# Shaping a minibinder for a Lokiarchaeota protein

The target is a molybdopterin dinucleotide-binding domain-containing protein from a Candidatus Lokiarchaeota archaeon, and the sequence here may be just one domain of it.

Target sequence: MKMNLCTVRMIDNDQAREYAFGDEKSLKEKLAVGFINPQDFEEIGLVPSLNIKLTTEFGEVVLANKRDETIPKGTILVPISIWANQLTGVKNDELFYKGFAVDVVGTRDKILEFKDLINKIKKE

Its binding site spans a loop around Arg9, a helix bearing Tyr19, a stretch from Ile80 to Tyr97, and a helix running through Phe114 and Lys122. A 68-residue minibinder covers this surface mainly with its helices 3 and 4.

Starting binder: SLLNILIKILKDEKKLKKMSENQIQFVFNLAQEEIQEEMPKAKGKNGKKKKELIKLRKEIFEIMLEVF

Co-folded model of the target and the binder:
Amino acid sequence: MKMNLCTVRMIDNDQAREYAFGDEKSLKEKLAVGFINPQDFEEIGLVPSLNIKLTTEFGEVVLANKRDETIPKGTILVPISIWANQLTGVKNDELFYKGFAVDVVGTRDKILEFKDLINKIKKE
Amino acid sequence: SLLNILIKILKDEKKLKKMSENQIQFVFNLAQEEIQEEMPKAKGKNGKKKKELIKLRKEIFEIMLEVF
């Protein structure tokens, strides 16, 4: 399904202190996620156990999905992260990081861990 | 600025070796957030400030590939 991609700041001051001083939580669980409207969730044919594959002209990535009624229909919100960076890029000296087309489909593919994603990028 | 501090941390191999994987990833993420926050405010001549931010974004990404 074609959607509008927005990458957003998700880390606030309290979260910043937790990540700076804690090493018990995975940033993957907080950041490798796409937030979507429940109507779009159903239109894509998602279930809670399915991941989503996002594709833009700059690349592709597999994320978890979370339903959020506050997300406008037709928009997917993705936290700024190394996962989100796979969807972003530079064209004509302009950074594309929000307000552009993304294809979203359900997938059984796994979400790469941070190191596995880095290693994949190194092999490209 | 906060961005300058974050970049200093990412370029300091001795500091990075003392940090956990999650802490390094967090500093990288925060630097990216600062760059994206600064992008719409960039009002340099001939887009110079925007180009500097794009170059900086590329630099921090390349640092992550080197560190990991």

Every structure and outcome here is a computational prediction, and none is a laboratory measurement. Each mutant carries one or more swaps in the binder and is compared with the working design, the best one up to that point.

## Helix 3 and the binder's tail

Is predicted binding gained or reduced with Gln36His?

Result: Reduced. In helix 3, Gln36 donates or accepts a hydrogen bond at target Thr7 while lying against target Ile80 and Tyr97. Histidine keeps that packing and bonds to Tyr97 through backbone, but loses Thr7, perhaps because its ring is less adaptable than a flexible amide. A new salt bridge from binder Lys50 to target Glu94 does not make up the difference.

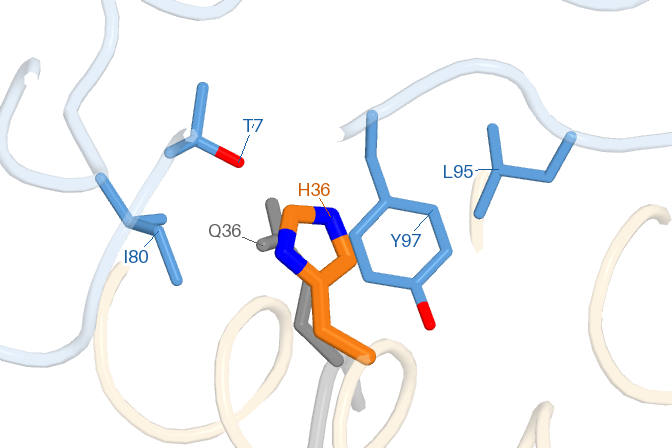
Gln36His beside target Thr7, Ile80, Leu95 and Tyr97, with the old side chain gray, the new one orange and target residues blue. Each close-up shows one of several predicted models, with close polar atoms joined by dashes; a bond that most other predictions lack is treated as absent in the text.

Is Phe68Glu good or bad for predicted binding?

Result: Very bad. Phe68, the binder's last residue, rests on target Phe114, Lys115 and Ile118 and makes a backbone hydrogen bond with Lys122. With glutamate, the binder can no longer be placed with confidence. A charged group probably cannot replace an aromatic ring on this greasy patch, even with lysines nearby.

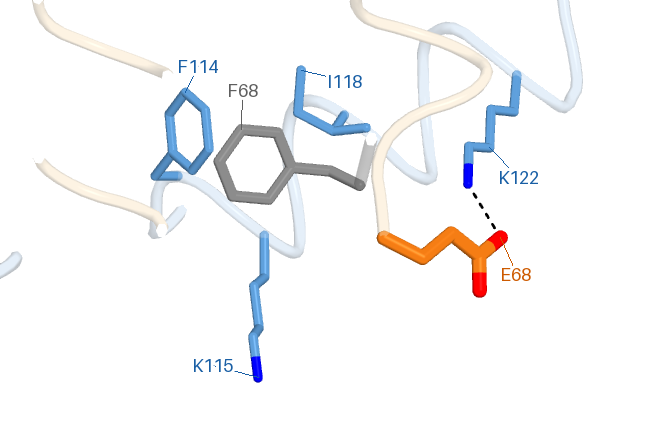
Phe68Glu with target Phe114, Lys115, Ile118 and Lys122.

Would dropping Asn22Leu from the panel mean missing a better predicted binder?

Result: Yes, it is predicted to bind better. Asn22, early in helix 3, only grazes target Asp23, Lys25 and Leu27. Leucine settles against target Glu24, Ser26 and Leu27, and likely helps by burying nonpolar surface that the small amide leaves open. Although binder Glu21 stops packing against target Lys115, this mutant becomes the working design.

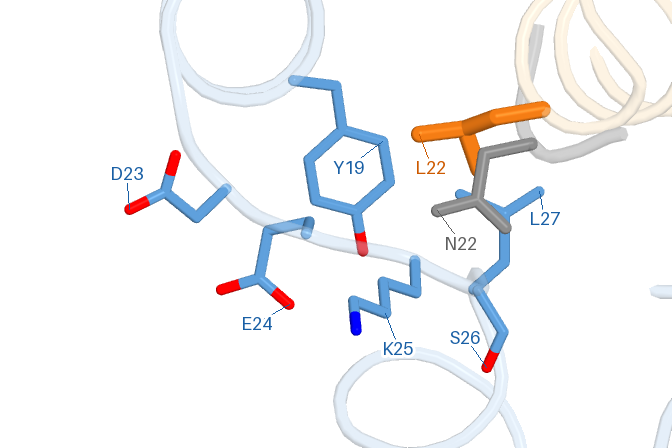
Asn22Leu with target Tyr19 and the stretch from Asp23 to Leu27.

After the Pro40Asp swap, does predicted binding go down?

Result: Yes, it goes down. Pro40 in helix 3 hardly reaches target Tyr97, whereas aspartate packs against it, hydrogen-bonds to it and forms a salt bridge with target Lys98. These added contacts do not explain the decline. Proline's rigid ring may be holding a useful backbone shape.

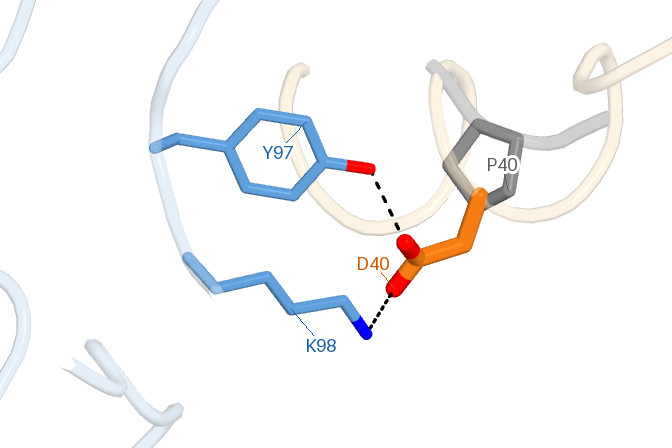
Pro40Asp with target Tyr97 and Lys98.

## Across helices 3 and 4

What does Glu21Asp + Glu37Val + Ile54Met do to predicted affinity?

Result: It reduces it sharply, and the model finds no reliable placement for the binder. In the working design, Glu21 forms a salt bridge with target Lys115, Glu37 skims target Arg9, and Ile54 in helix 4 sits on target Val90 and Glu94. The mutant shortens one acid, removes another and makes a branched side chain flexible. Any of these could be responsible.

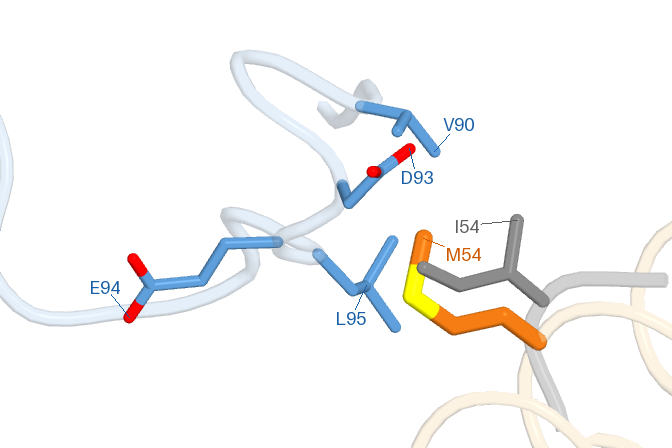
Ile54Met with target Val90, Asp93, Glu94 and Leu95.

Does Gln25Leu bring a gain or a reduction in predicted binding?

Result: A reduction. Both glutamine and leucine lie against target Phe114, so the difference shows up elsewhere. Binder Phe28 and Phe61 lose target Ile82, and binder Met64 loses Phe114, while binder Asn29 picks up target Tyr19. The branched leucine may shift how the helices sit, giving up valuable nonpolar packing.

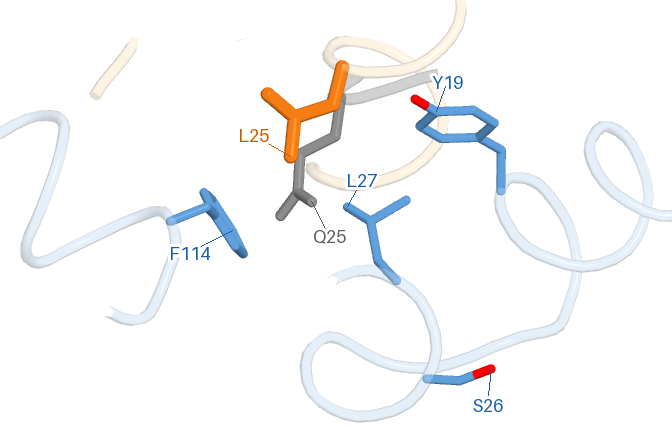
Gln25Leu with target Tyr19, Ser26, Leu27 and Phe114.

Good or bad for modelled binding: Glu33Asp?

Result: Very bad. From the middle of helix 3, Glu33 packs against target Arg9, Ile11 and Ile80, pairs with the Arg9 charge and hydrogen-bonds to the Ile11 backbone. The aspartate mutant yields no trustworthy arrangement of the complex. Aspartate keeps the charge but is one carbon shorter, which suggests that reach matters here.

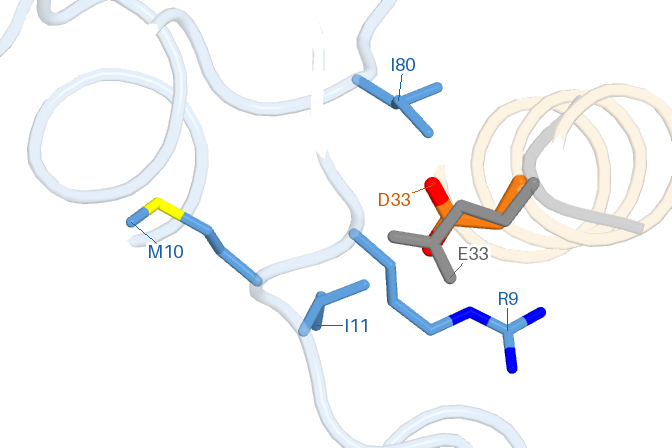
Glu33Asp with target Arg9, Met10, Ile11 and Ile80.

If Gln36Ala + Glu37Asp + Ile54Val were left off the panel, would a better predicted binder be missed?

Result: No, predicted binding declines. Ala36 keeps packing on target Tyr97 and adds a backbone hydrogen bond there, but gives up target Thr7 and Ile80. Val54 still touches target Val90 but no longer Glu94. Asp37 gains a salt bridge with target Arg9. The trimmed contacts plausibly outweigh that bridge, though no single swap can be blamed.

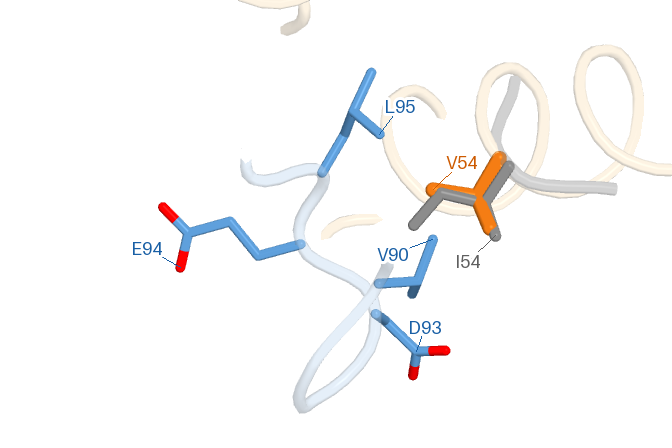
Ile54Val with target Val90, Asp93, Glu94 and Leu95.

With Phe26Met + Glu33Gln + Lys51Arg, does predicted binding go down?

Result: No, it goes up instead. Met26 in helix 3 retains phenylalanine's contacts with target Ile11, Ala16 and Tyr19 and adds Leu27. Gln33 gives up the salt bridge with target Arg9 and the packing on Ile11, but now hydrogen-bonds to the backbone of both Met10 and Ile11. Arg51 in helix 4 loses lysine's contact with target Asp93, and binder Asn29 loses a hydrogen bond to the target Ile80 backbone.

A flexible methionine and a neutral amide of glutamate's length may fit their surroundings better, but the credit cannot be divided. All three swaps enter the working design.

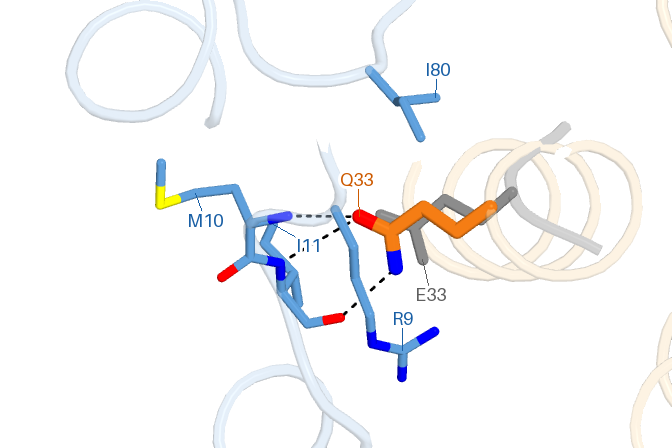
Glu33Gln with target Arg9, Met10, Ile11 and Ile80.

## The polar face of helix 3 and the end of helix 4

What does Gln36His do to predicted affinity in this working design?

Result: It reduces it. Histidine again preserves the packing on target Ile80 and Tyr97 while losing the hydrogen bond to Thr7. Binder Ile54 gains contact with target Asp93, but the pattern still points to glutamine as the better fit beside Thr7.

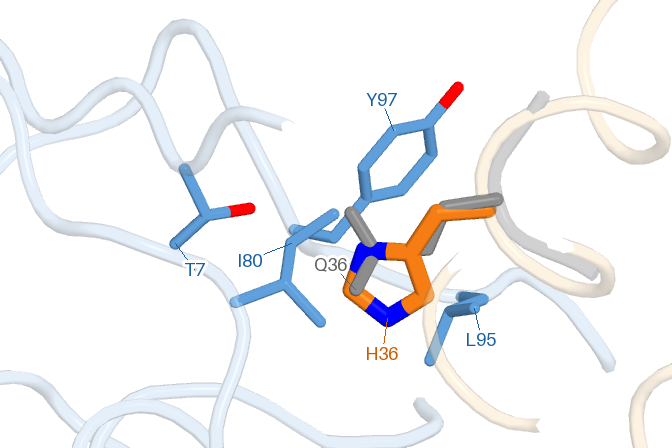
Gln36His with target Thr7, Ile80, Leu95 and Tyr97.

Is predicted binding gained or reduced with Gln32Met?

Result: Neither; it is about the same. Gln32 packs against target Ile80 and hydrogen-bonds to Asn85, while methionine only brushes them. Meanwhile, binder Asn29 regains its bond to the target Ile80 backbone and binder Ile54 meets target Asp93, which may offset the loss. The working design keeps Gln32.

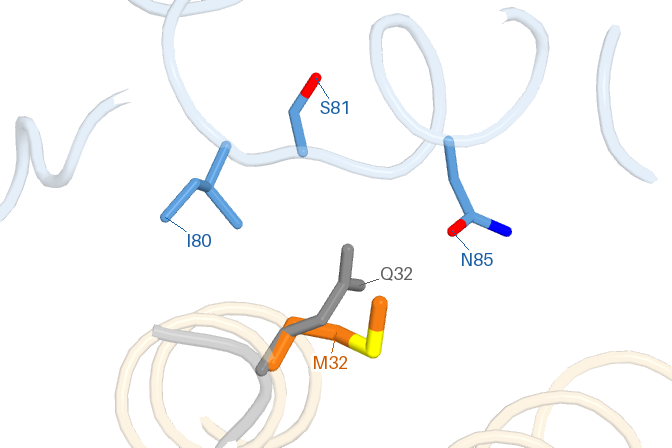
Gln32Met with target Ile80, Ser81 and Asn85.

Is Gln25Lys good or bad for expected binding?

Result: Very bad. Lysine keeps the contact with target Phe114 and adds Leu27, and binder Leu22 and Met26 both reach target Ala20. However, the salt bridge between binder Glu21 and target Lys115 disappears. A positive charge one helical turn from Glu21 might compete for it. Together with the leucine mutant, this suggests that position 25 suits a neutral, polar side chain.

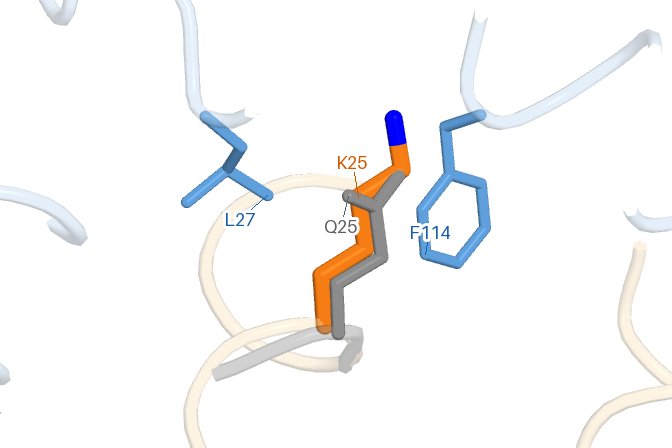
Gln25Lys with target Leu27 and Phe114.

Would skipping Leu65Val mean overlooking a better predicted binder?

Result: No, predicted binding weakens. Near the end of helix 4, Leu65 nestles against target Ile118, Ile121 and Lys122, with a backbone hydrogen bond to Lys122. Valine keeps only the packing on Lys122, and binder Phe61 trades target Ile121 for Asn85. Valine is probably too short to cover this hydrophobic surface.

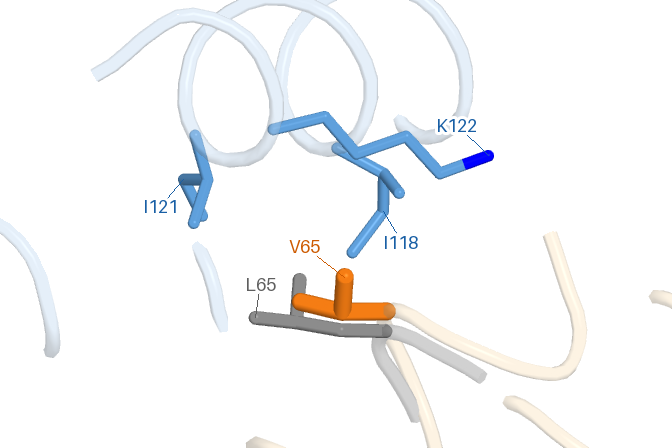
Leu65Val with target Ile118, Ile121 and Lys122.

After the Asn29Ser swap, does modelled binding go down?

Result: Yes, and by a lot. Asn29 makes only light contact with target Ile11, Leu31, Ile80 and Ser81, and serine is similarly faint against Leu27 and Leu31. So small a change in contacts does not account for the drop. Asparagine bonds to the Ile80 backbone in some related designs, an option the shorter serine may lack.

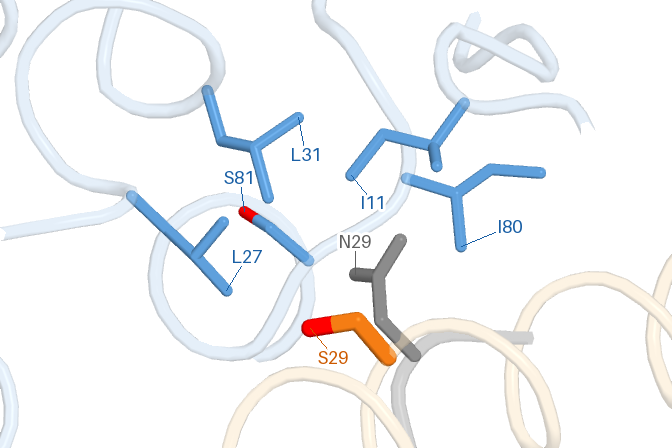
Asn29Ser with target Ile11, Leu27, Leu31, Ile80 and Ser81.

What does Gln33His do to computed affinity?

Result: It lowers it. Histidine still packs against target Arg9 and Ile80 and gains a hydrogen bond to Arg9, but it loses glutamine's bonds to the backbone of Met10 and Ile11. Considering aspartate as well, this position seems to need a polar tip long and flexible enough to reach the target loop's backbone.

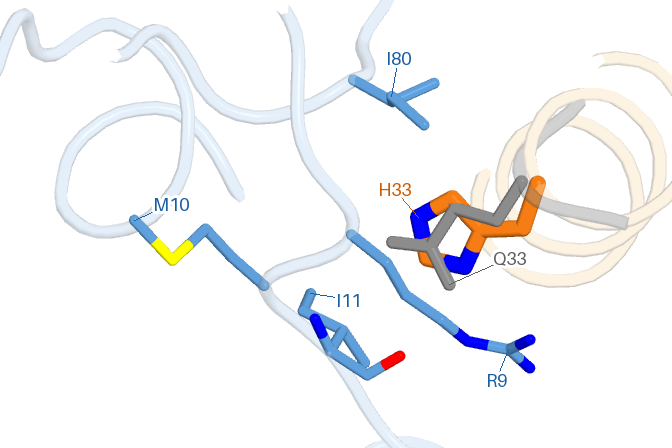
Gln33His with target Arg9, Met10, Ile11 and Ile80.

## The Asp93 loop and the flanks of helix 3

Does Lys50Arg bring a gain or a reduction in predicted binding?

Result: A gain. Lys50 in helix 4 has no lasting contact with the target, whereas arginine hydrogen-bonds to the backbone of target Asp93. Its longer side chain and broad guanidinium group likely make that backbone easier to reach while keeping a positive charge beside an acidic patch. Arg50 joins the working design.

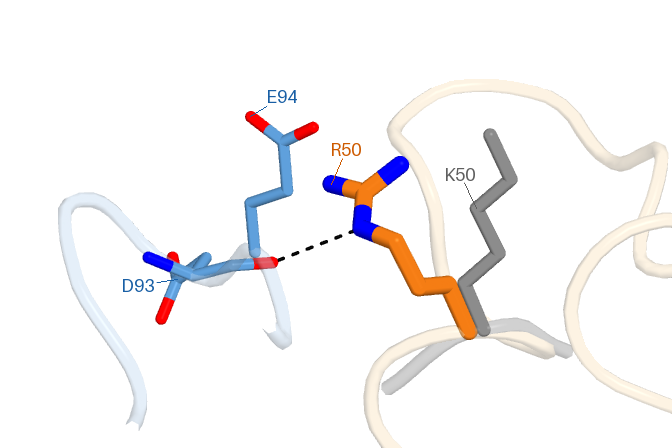
Lys50Arg with target Asp93 and Glu94.

With Arg50 in place, is Gln36His good or bad for predicted binding?

Result: Very bad. Once more the hydrogen bond to target Thr7 goes, the packing on Ile80 and Tyr97 stays, and binder Ile54 picks up target Asp93. The contacts do not show why the penalty is larger this time, but its direction is the same in every background tested.

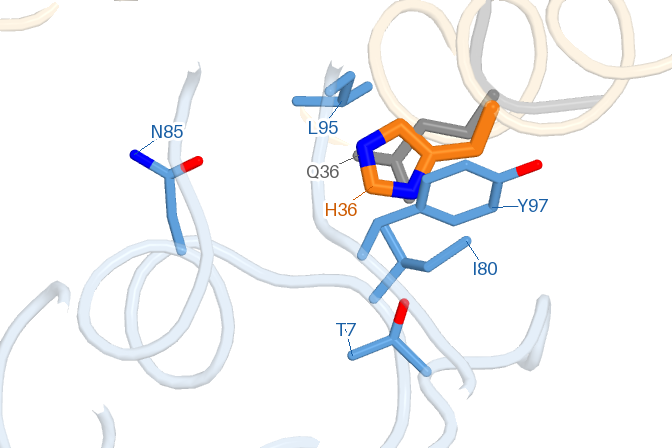
Gln36His with target Thr7, Ile80, Asn85, Leu95 and Tyr97.

Would leaving Pro40Asp out at this stage mean missing a better predicted binder?

Result: No, predicted binding falls steeply. Proline still makes only glancing contact with target Tyr97, yet with aspartate the binder's position becomes uncertain. This fits the idea that Pro40 matters through the binder's own shape.

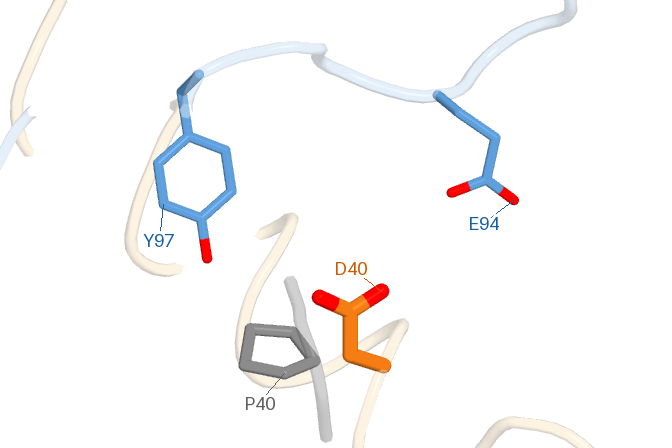
Pro40Asp with target Glu94 and Tyr97.

After the Leu22Tyr swap, does predicted binding go down?

Result: No, it stays roughly level. Tyrosine keeps leucine's packing on target Tyr19, Glu24, Ser26 and Leu27 and adds Lys25, so this spot appears to accept either bulky side chain. Binder Gln36 loses its bond to target Thr7 without an overall penalty, a caution against explaining position 36 by that bond alone. The working design keeps Leu22.

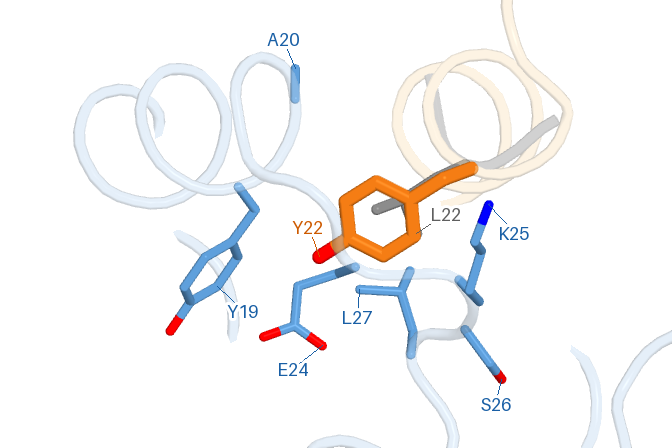
Leu22Tyr with target Tyr19, Ala20 and the stretch from Glu24 to Leu27.

## The whole interface

The best design carries Asn22Leu + Phe26Met + Glu33Gln + Lys50Arg + Lys51Arg. It is predicted to bind far better than the starting binder, and its interface is modelled with confidence.

Final binder: SLLNILIKILKDEKKLKKMSELQIQMVFNLAQQEIQEEMPKAKGKNGKKRRELIKLRKEIFEIMLEVF

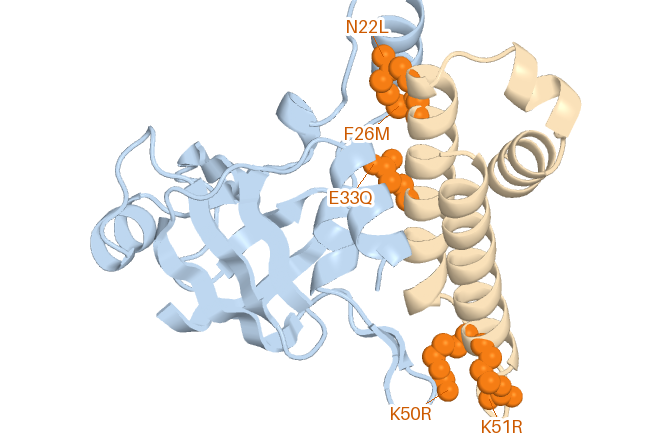
The final complex, with the target pale blue, the binder pale orange and side chains that differ from the start shown as orange spheres.

The predictions favor nonpolar packing on either side of a polar center. On one side, binder position 22 suits leucine or tyrosine against target Tyr19 and the Glu24 to Leu27 stretch, with Met26 packing alongside. On the other, binder Leu65 and Phe68 cover target Ile118, Ile121 and Phe114. Binder Phe28 and Phe61 add packing on target Ile82, though neither is tested directly.

In the center, the predictions favor long, flexible polar side chains: binder Gln33 for the backbone of target Met10 and Ile11, and binder Gln36 between target Thr7, Ile80 and Tyr97. They also favor keeping binder Gln25, Asn29 and Pro40, and placing arginine at position 50 to reach the target Asp93 backbone. Position 32 tolerates methionine.

The swaps they disfavor are shorter side chains at 29, 33 and 65, histidine at 33 or 36, leucine or lysine at 25, and an acid at 40 or 68. On this target, an added contact alone is a poor guide to a predicted gain.